# Mutating a nanobody against UPF0235 protein DRJ99_01730

The target is UPF0235 protein DRJ99_01730: MRKINVKVIPNARENRIVDEKDLLKVYLKAPPKKGEANKLLIRLLADYYNISKDRVRISHGLTSRRKTIEISD

The starting nanobody, numbered sequentially along its chain, is: QVQLVESGGGLVQAGGSLRLSCAASGRTRIIQAMGWFRQAPGKEREFVAAIRRVFGNTYYADSVKGRFTISRDNAKNTVYLQMNSLKPEDTAVYYCAAMLRARETFSAEDIDYWGQGTQVTVSS

Backbone model:
């Protein structure tokens, strides 16, 4: 199991992911719709790591821009 | 490991066009960005263009904006550099580059894999 710290940054000029050593920053042009933000994040992280969505979950910070993500084996 | 193989270099007159290709092989699933650097004689290797995997964002050095276009074919794990309106100043060895982490900038120090290079020569 791998843990990843993520920060969601809304209202960005472009959608992009920036991989800093201890933090993955996810920039979004528009804020995600209420209730769908975490679903979107899981999908983007699965795509970024090229893995199944089923291996990705938010273990901490469900309502926060700063989240802990777990990737199962 | 990842291997990068460039093709498409050559001699062309100023104002002309060339299309470079870079085919990636091996563990290509771990690549987060691919792009091109170039090195002219007596100069340091400089960034030209890059494309990120997730959102497909493209980035260009100021000296090539509007003339060069980077694109990719995910099915072939191949990245292309379309070079239009070529100038003698574009003469260089062009290197394909791959980055395993989506770093904020495209510095040569952050490149994990390099190709062997292909010569582009633009005559006046």
């Amino acid at each position: 199991m791998r843990k990843i710290n993520v920060k969601v940054i809304p209202n960005a000029r472009e959608n992009r992911i920036v991989d800093e050593k201890d933090l993955l920053k996810v920039y979004l042009k528009a804020p995600p719709k209420k209730g769908e933000a975490n679903k979107l994040l899981i999908r983007l992280l699965a795509d970024y790591y090229n893995i199944s969505k089923d291996r990705v979950r938010i273990s901490h910070g469900l309502t926060s821009r700063r989240k802990t993500i777990e990737i199962s084996d | 490991q990842v291997q990068l193989v460039e093709s498409g270099g050559g001699l062309v007159q100023a104002g002309g066009s060339l299309r470079l290709s870079c085919a990636a092989s091996g563990r290509t699933r771990i690549i987060q960005a691919m792009g091109w650097f170039r090195q002219a004689p007596g100069k340091e290797r400089e960034f030209v263009a890059a494309i990120r995997r997730v959102f497909g964002n493209t980035y260009y050095a100021d000296s090539v904006k509007g003339r060069f276009t980077i694109s990719r074919d995910n099915a072939k794990n191949t990245v292309y550099l379309q070079m239009n309106s070529l100038k003698p100043e574009d003469t260089a060895v062009y290197y394909c580059a791959a980055m395993l982490r989506a770093r904020e900038t495209f510095s040569a120090e952050d490149i994990d894999y390099w190709g062997q290079g292909t010569q582009v020569t633009v005559s006046s």

Every structure and every change in binding described here comes from prediction, not measurement.

## R29S+R101Y

Would you expect R29S+R101Y to help this binder engage the target?

No, it is predicted to hinder engagement severely, so the starting design remains the current lead. Binder R101, in CDR3, rests against target D19 and forms a salt bridge with it, while R29, in CDR1, only grazes target N50. The variant has no reliable bound arrangement. Tyrosine cannot supply the positive charge that suits D19, a likely cause, although the mutations are not separated here.

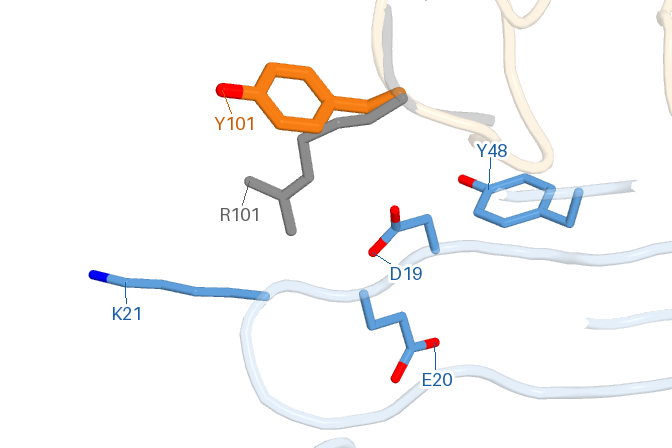
R101Y laid onto the earlier design's pose, with the old side chain gray, the new one orange, and target D19, E20, K21 and Y48 blue. Only one of the repeated predictions is pictured each time, with dashes for its possible hydrogen bonds; the discussion ignores those that don't recur across predictions.

## R53K

Could you help me understand how R53K affects recognition of the target?

Predicted recognition suffers, and the mutation is dropped. Binder R53, in CDR2, forms a salt bridge with target D47, hydrogen bonds to the backbone of D47 and Y48, and leans on Y48. Lysine keeps only the bond to the D47 backbone. Positive charge alone seems insufficient: arginine's broad, flat tip can probably reach several partners on this helix at once.

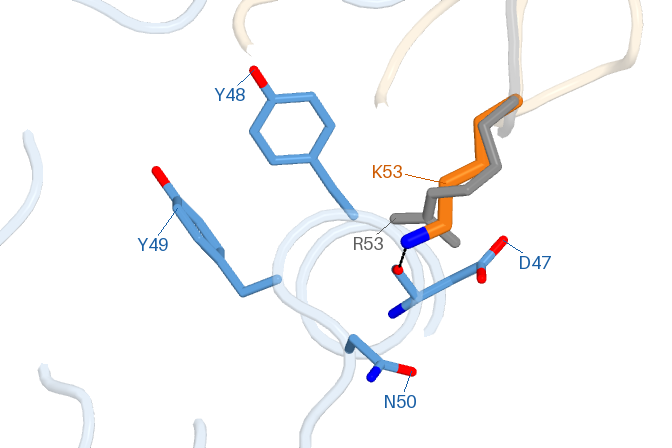
R53K beside target D47, Y48, Y49 and N50.

## R52P+F55S

Is binding lower or higher after R52P+F55S?

Predicted binding is far lower, so the current lead stands. In the binder's CDR2, F55 lies against target N15, R16, I17 and L44, while R52 just brushes I17. The variant cannot be placed convincingly on the target. Serine probably leaves the patch under the phenyl ring uncovered, and proline may distort the loop; either could be responsible.

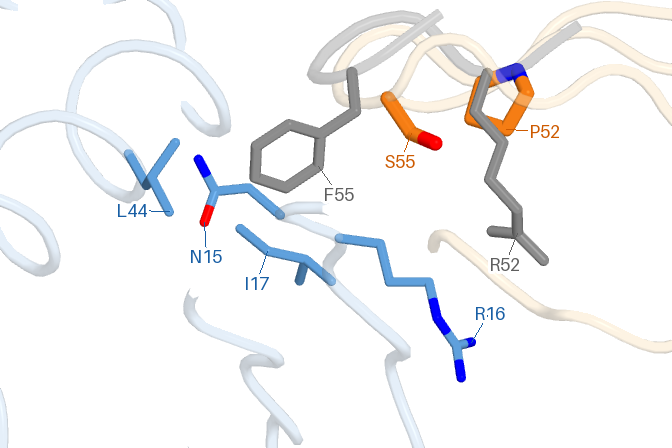
R52P+F55S with target N15, R16, I17 and L44.

## R53K+Y59I

I'm curious: does R53K+Y59I hold the target more firmly than the current lead does?

No, less firmly in the prediction, and neither mutation is kept. Binder K53 again retains only the hydrogen bond to the backbone of target D47. Also in CDR2, Y59 hydrogen bonds to target E14, whereas isoleucine has no hydroxyl and makes no lasting contact. Because R53K is a setback by itself, the cost of Y59I is unclear.

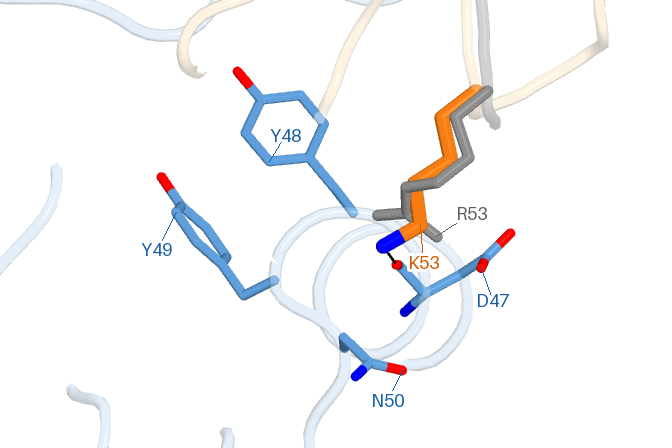
R53K with target D47, Y48, Y49 and N50.

## V54E+E104D

What does V54E+E104D do to the interaction?

It is predicted to loosen it greatly, and the pair is discarded. Binder V54, in CDR2, nestles against target I17, D47 and Y48. In CDR3, E104 touches target V18 and sits near the similarly charged E20. No dependable complex emerges for the variant. Glutamate at 54 would put a negative charge in a partly hydrophobic spot beside D47, a plausible penalty, though shortening residue 104 may also matter.

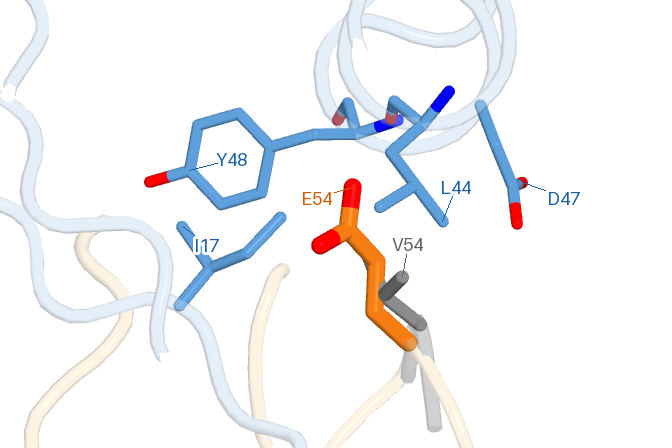
V54E laid onto the earlier design's pose, with target I17, L44, D47 and Y48.

## Y59R+R101F

Would you expect Y59R+R101F to help the binder engage?

No, the prediction is much poorer engagement, leaving the current lead unchanged. The mutations replace the binder's partners for target E14 and D19, and the variant finds no settled position. Arginine at 59 could in principle pair with E14, but nothing shows that it does. Phenylalanine at 101, like tyrosine, cannot form the salt bridge to D19.

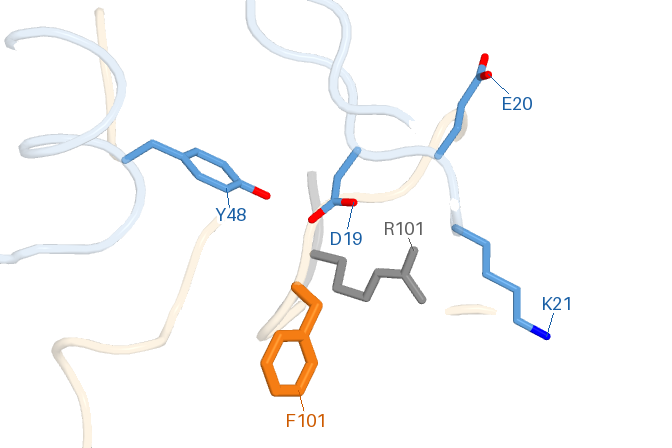
R101F laid onto the earlier design's pose, with target D19, E20, K21 and Y48.

## R101T

How does R101T affect recognition of the target?

Computed recognition suffers badly, and the mutation is rejected. Threonine is short and neutral, so it cannot reproduce the salt bridge between binder R101 and target D19, and the modelled complex becomes unreliable. This isolated change suggests that losing R101 could be enough to explain the earlier variants carrying tyrosine or phenylalanine there.

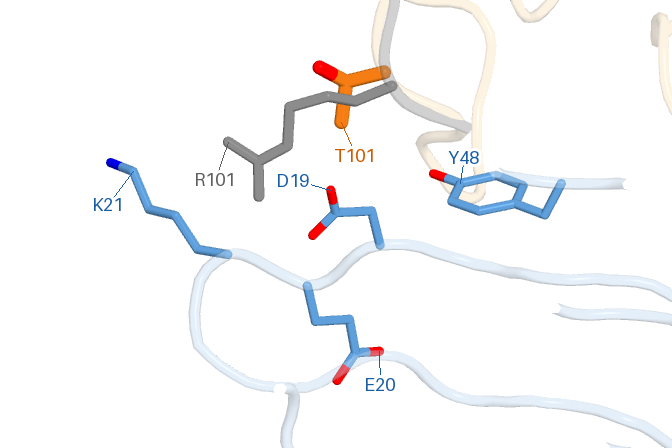
R101T beside target D19, E20, K21 and Y48.

## F55W

Is binding lower or higher after F55W?

It is predicted to be much lower, so the binder keeps F55. Tryptophan preserves aromatic character, yet the fit against target N15, R16, I17 and L44 gives way to an uncertain placement. The site probably selects for size and shape, with too little room for the larger ring system.

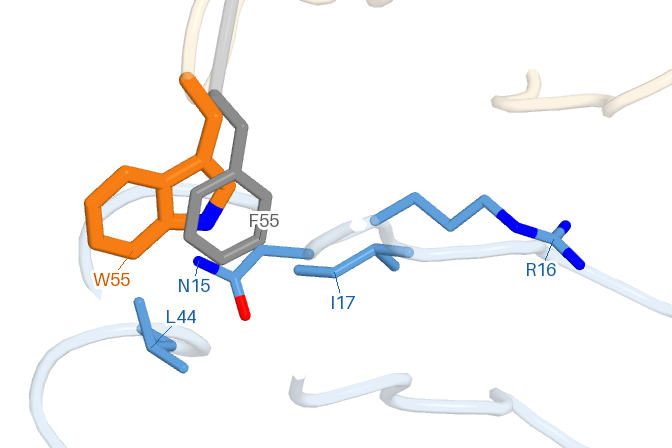
F55W laid onto the earlier design's pose, with target N15, R16, I17 and L44.

## Q32E

Does Q32E leave the target more firmly bound than the current lead does?

No, far less firmly according to the prediction, and Q32 stays. This binder CDR1 residue rests on target Y48 and hydrogen bonds to its backbone. Glutamate has nearly the same shape, but yields no trustworthy complex. A likely reason is that glutamine's amide can donate a hydrogen bond, which a charged carboxylate cannot.

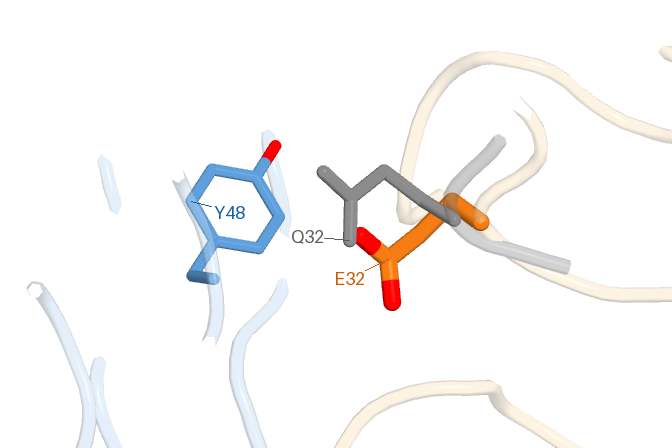
Q32E beside target Y48.

## Q32K+A108P

Can you say what Q32K+A108P does to the interaction?

The computed interaction loosens sharply, and both mutations are left behind. Binder Q32 contacts target Y48, whereas A108, in CDR3, has no consistent target partner. The variant lacks a clear docking position. Lysine can donate hydrogen bonds but may miss the neutral amide's geometry, and proline might separately reshape CDR3.

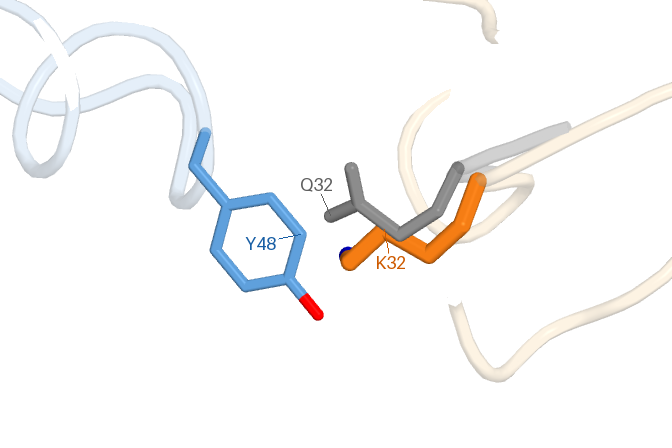
Q32K beside target Y48.

## A102P

Would you expect A102P to help engagement?

No, it is expected to hinder it greatly, so alanine stays. In CDR3, the backbone of binder A102 hydrogen bonds with the backbone of target D19 and with Y48, and the residue tucks against Y48. With proline there is no credible bound model. Proline lacks a backbone NH and restricts the chain's shape, which probably breaks this close pairing with the target strand.

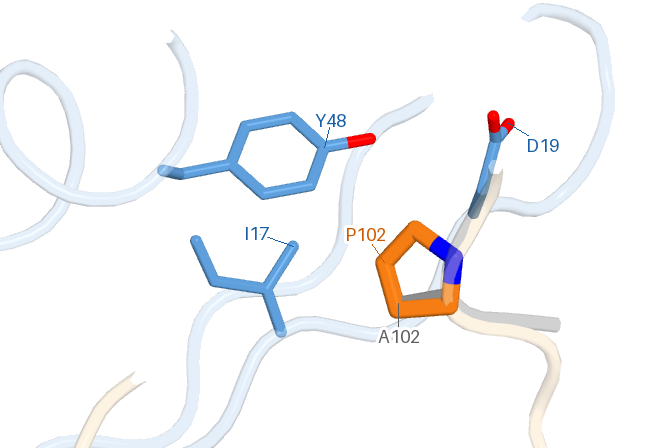
A102P with target I17, D19 and Y48.

## I111F

Could you explain the effect of I111F on recognition?

Predicted recognition improves, and this variant becomes the current lead. Binder position 111, in CDR3, makes no persistent target contact as either isoleucine or phenylalanine, so the contacts do not explain the gain. The ring might support the loop from within the nanobody, but that is conjecture.

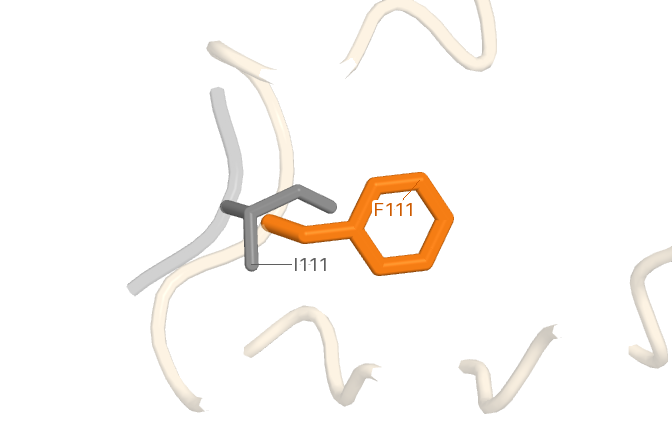
I111F, with no target residue close enough to be drawn.

## I30S+R52S

Is binding lower or higher after adding I30S+R52S to the I111F design?

Predicted binding is higher, and the current lead now carries I30S+R52S+I111F. Binder position 30, in CDR1, has no stable target contact before or after, and S52 gives up arginine's marginal touch on target I17.

The gains appear elsewhere. Binder Y59 now rests against target R16 and hydrogen bonds to it, and binder F55 regains a contact with I17 seen in the starting design. A smaller residue at 52 may let its CDR2 neighbours settle closer, but neither serine can be credited alone.

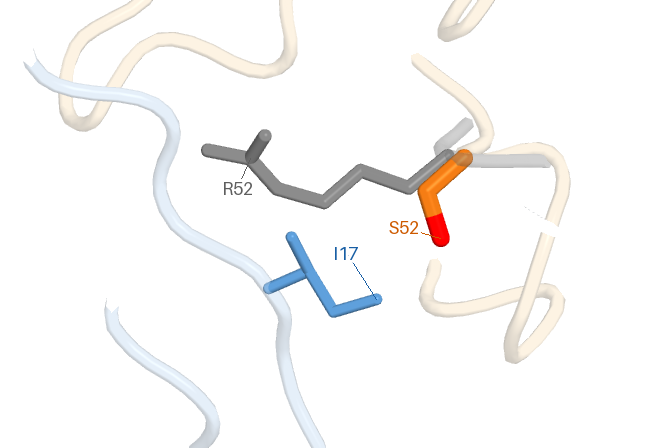
R52S beside target I17.

## E104Q

I'd appreciate your insight: does E104Q hold the target more firmly than the current lead does?

No, the predicted hold is far weaker, and E104 is retained. In the current lead, binder E104 hydrogen bonds through its backbone to target R16 and lies near target E20. Removing a negative charge beside E20 looks attractive, yet the variant has no well-defined binding position. The contacts do not account for this; the glutamate may help shape CDR3 or offer longer-range attraction.

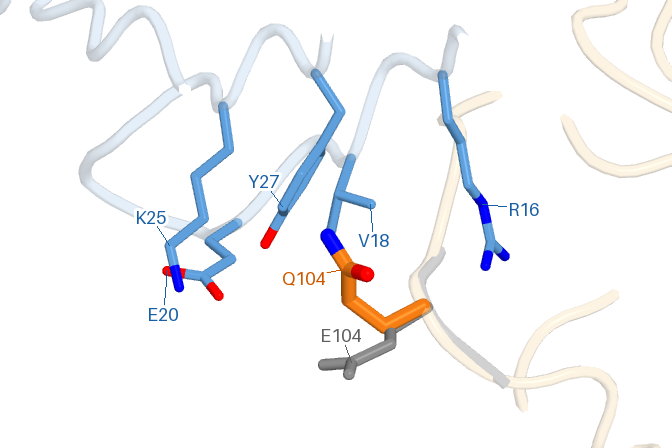
E104Q laid onto the earlier design's pose, with target R16, V18, E20, K25 and Y27.

## V54L+N57T

What does V54L+N57T do to the interaction?

It loosens the predicted interaction drastically and is not carried forward. In the binder's CDR2, V54 fits against target I17, D47 and Y48, while N57 hydrogen bonds to the backbone of target N15. The variant's placement is unresolved. Leucine may be too bulky despite being hydrophobic, or threonine too short to keep the bond.

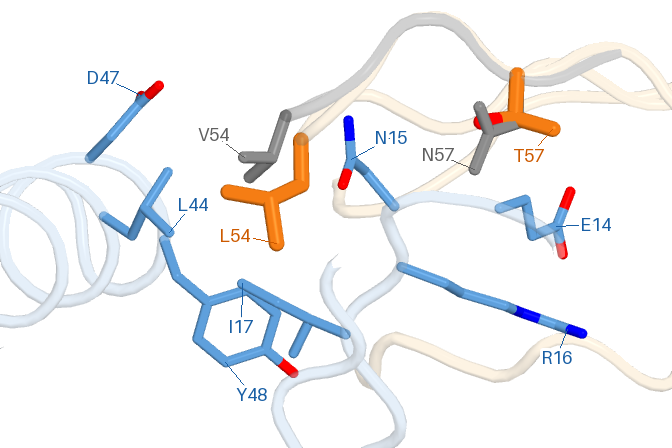
V54L+N57T laid onto the earlier design's pose, with target residues including N15, I17, D47 and Y48.

## R101T+R103Q

Would you expect R101T+R103Q to help this binder engage the target?

No, predicted engagement is far worse, and the current lead holds. Binder R101 pairs with target D19 and now also hydrogen bonds to the E20 backbone. Its CDR3 neighbour R103 bonds to the D19 backbone and, through its own backbone, to target R16. The variant gives no reliable complex. R101T was very damaging alone in the starting design, so the share due to R103Q is unknown.

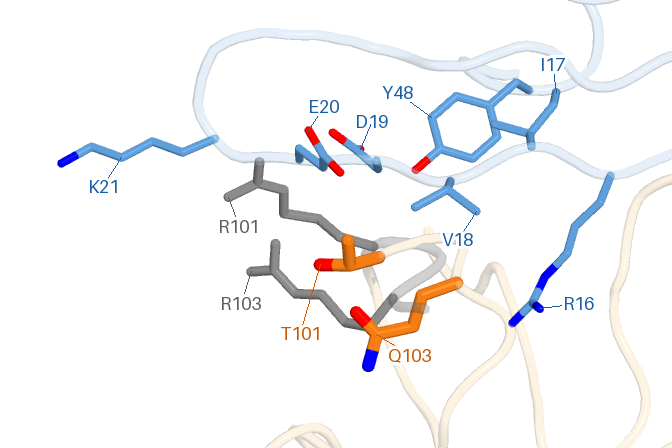
R101T+R103Q laid onto the earlier design's pose, with target residues including R16, D19 and E20.

## R53I+F55T

How well does the binder recognise the target after R53I+F55T?

Modelled recognition suffers heavily, and the pair is set aside. Isoleucine cannot replace the salt bridge from binder R53 to target D47, or its hydrogen bonds to the helix backbone. Threonine offers much less surface than F55 to target N15, R16, I17 and L44. No convincing arrangement remains, and both losses probably contribute.

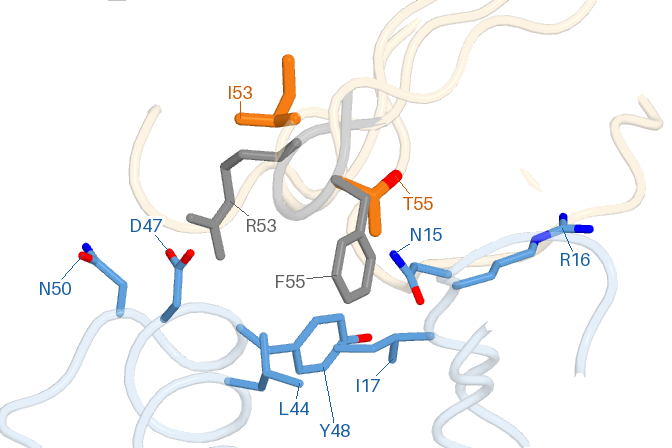
R53I+F55T laid onto the earlier design's pose, with target residues including I17, L44, D47 and Y48.

## I30S+R52S+I111F

Which design comes out best overall?

The nanobody carrying I30S+R52S+I111F does, with a confidently modelled interface and far better predicted binding than the start.

Its sequence is: QVQLVESGGGLVQAGGSLRLSCAASGRTRSIQAMGWFRQAPGKEREFVAAISRVFGNTYYADSVKGRFTISRDNAKNTVYLQMNSLKPEDTAVYYCAAMLRARETFSAEDFDYWGQGTQVTVSS

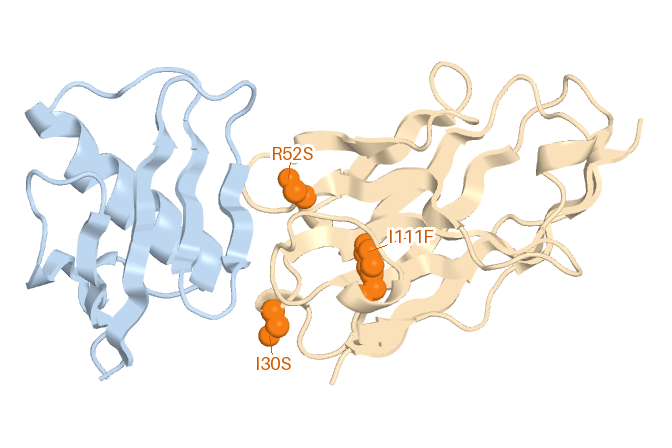
The whole final complex, with the target pale blue, the binder pale orange and the side chains of I30S+R52S+I111F as orange spheres.

What does this target want from a binder?

At the target helix around D47 and Y48, the predictions favor a neutral amide at binder position 32, arginine at 53 and a compact valine at 54. Over target N15 to I17 and L44, they favor phenylalanine at binder position 55, with N57 and Y59 supplying nearby hydrogen bonds. Along the target strand at D19, they favor arginine at binder position 101 and a small residue at 102 whose backbone is free to pair, accompanied by R103 and E104. The evidence for positions 54, 57, 59 and 103 comes only from contacts and paired mutations.

The predictions argue against removing the charge at 101, placing proline at 102, or assuming that similar side chains are interchangeable: R53K, F55W, Q32E and E104Q each lose ground alone. They favor keeping the main contacts intact and varying positions with little or no direct contact, here phenylalanine at 111 and the serines at 30 and 52 together.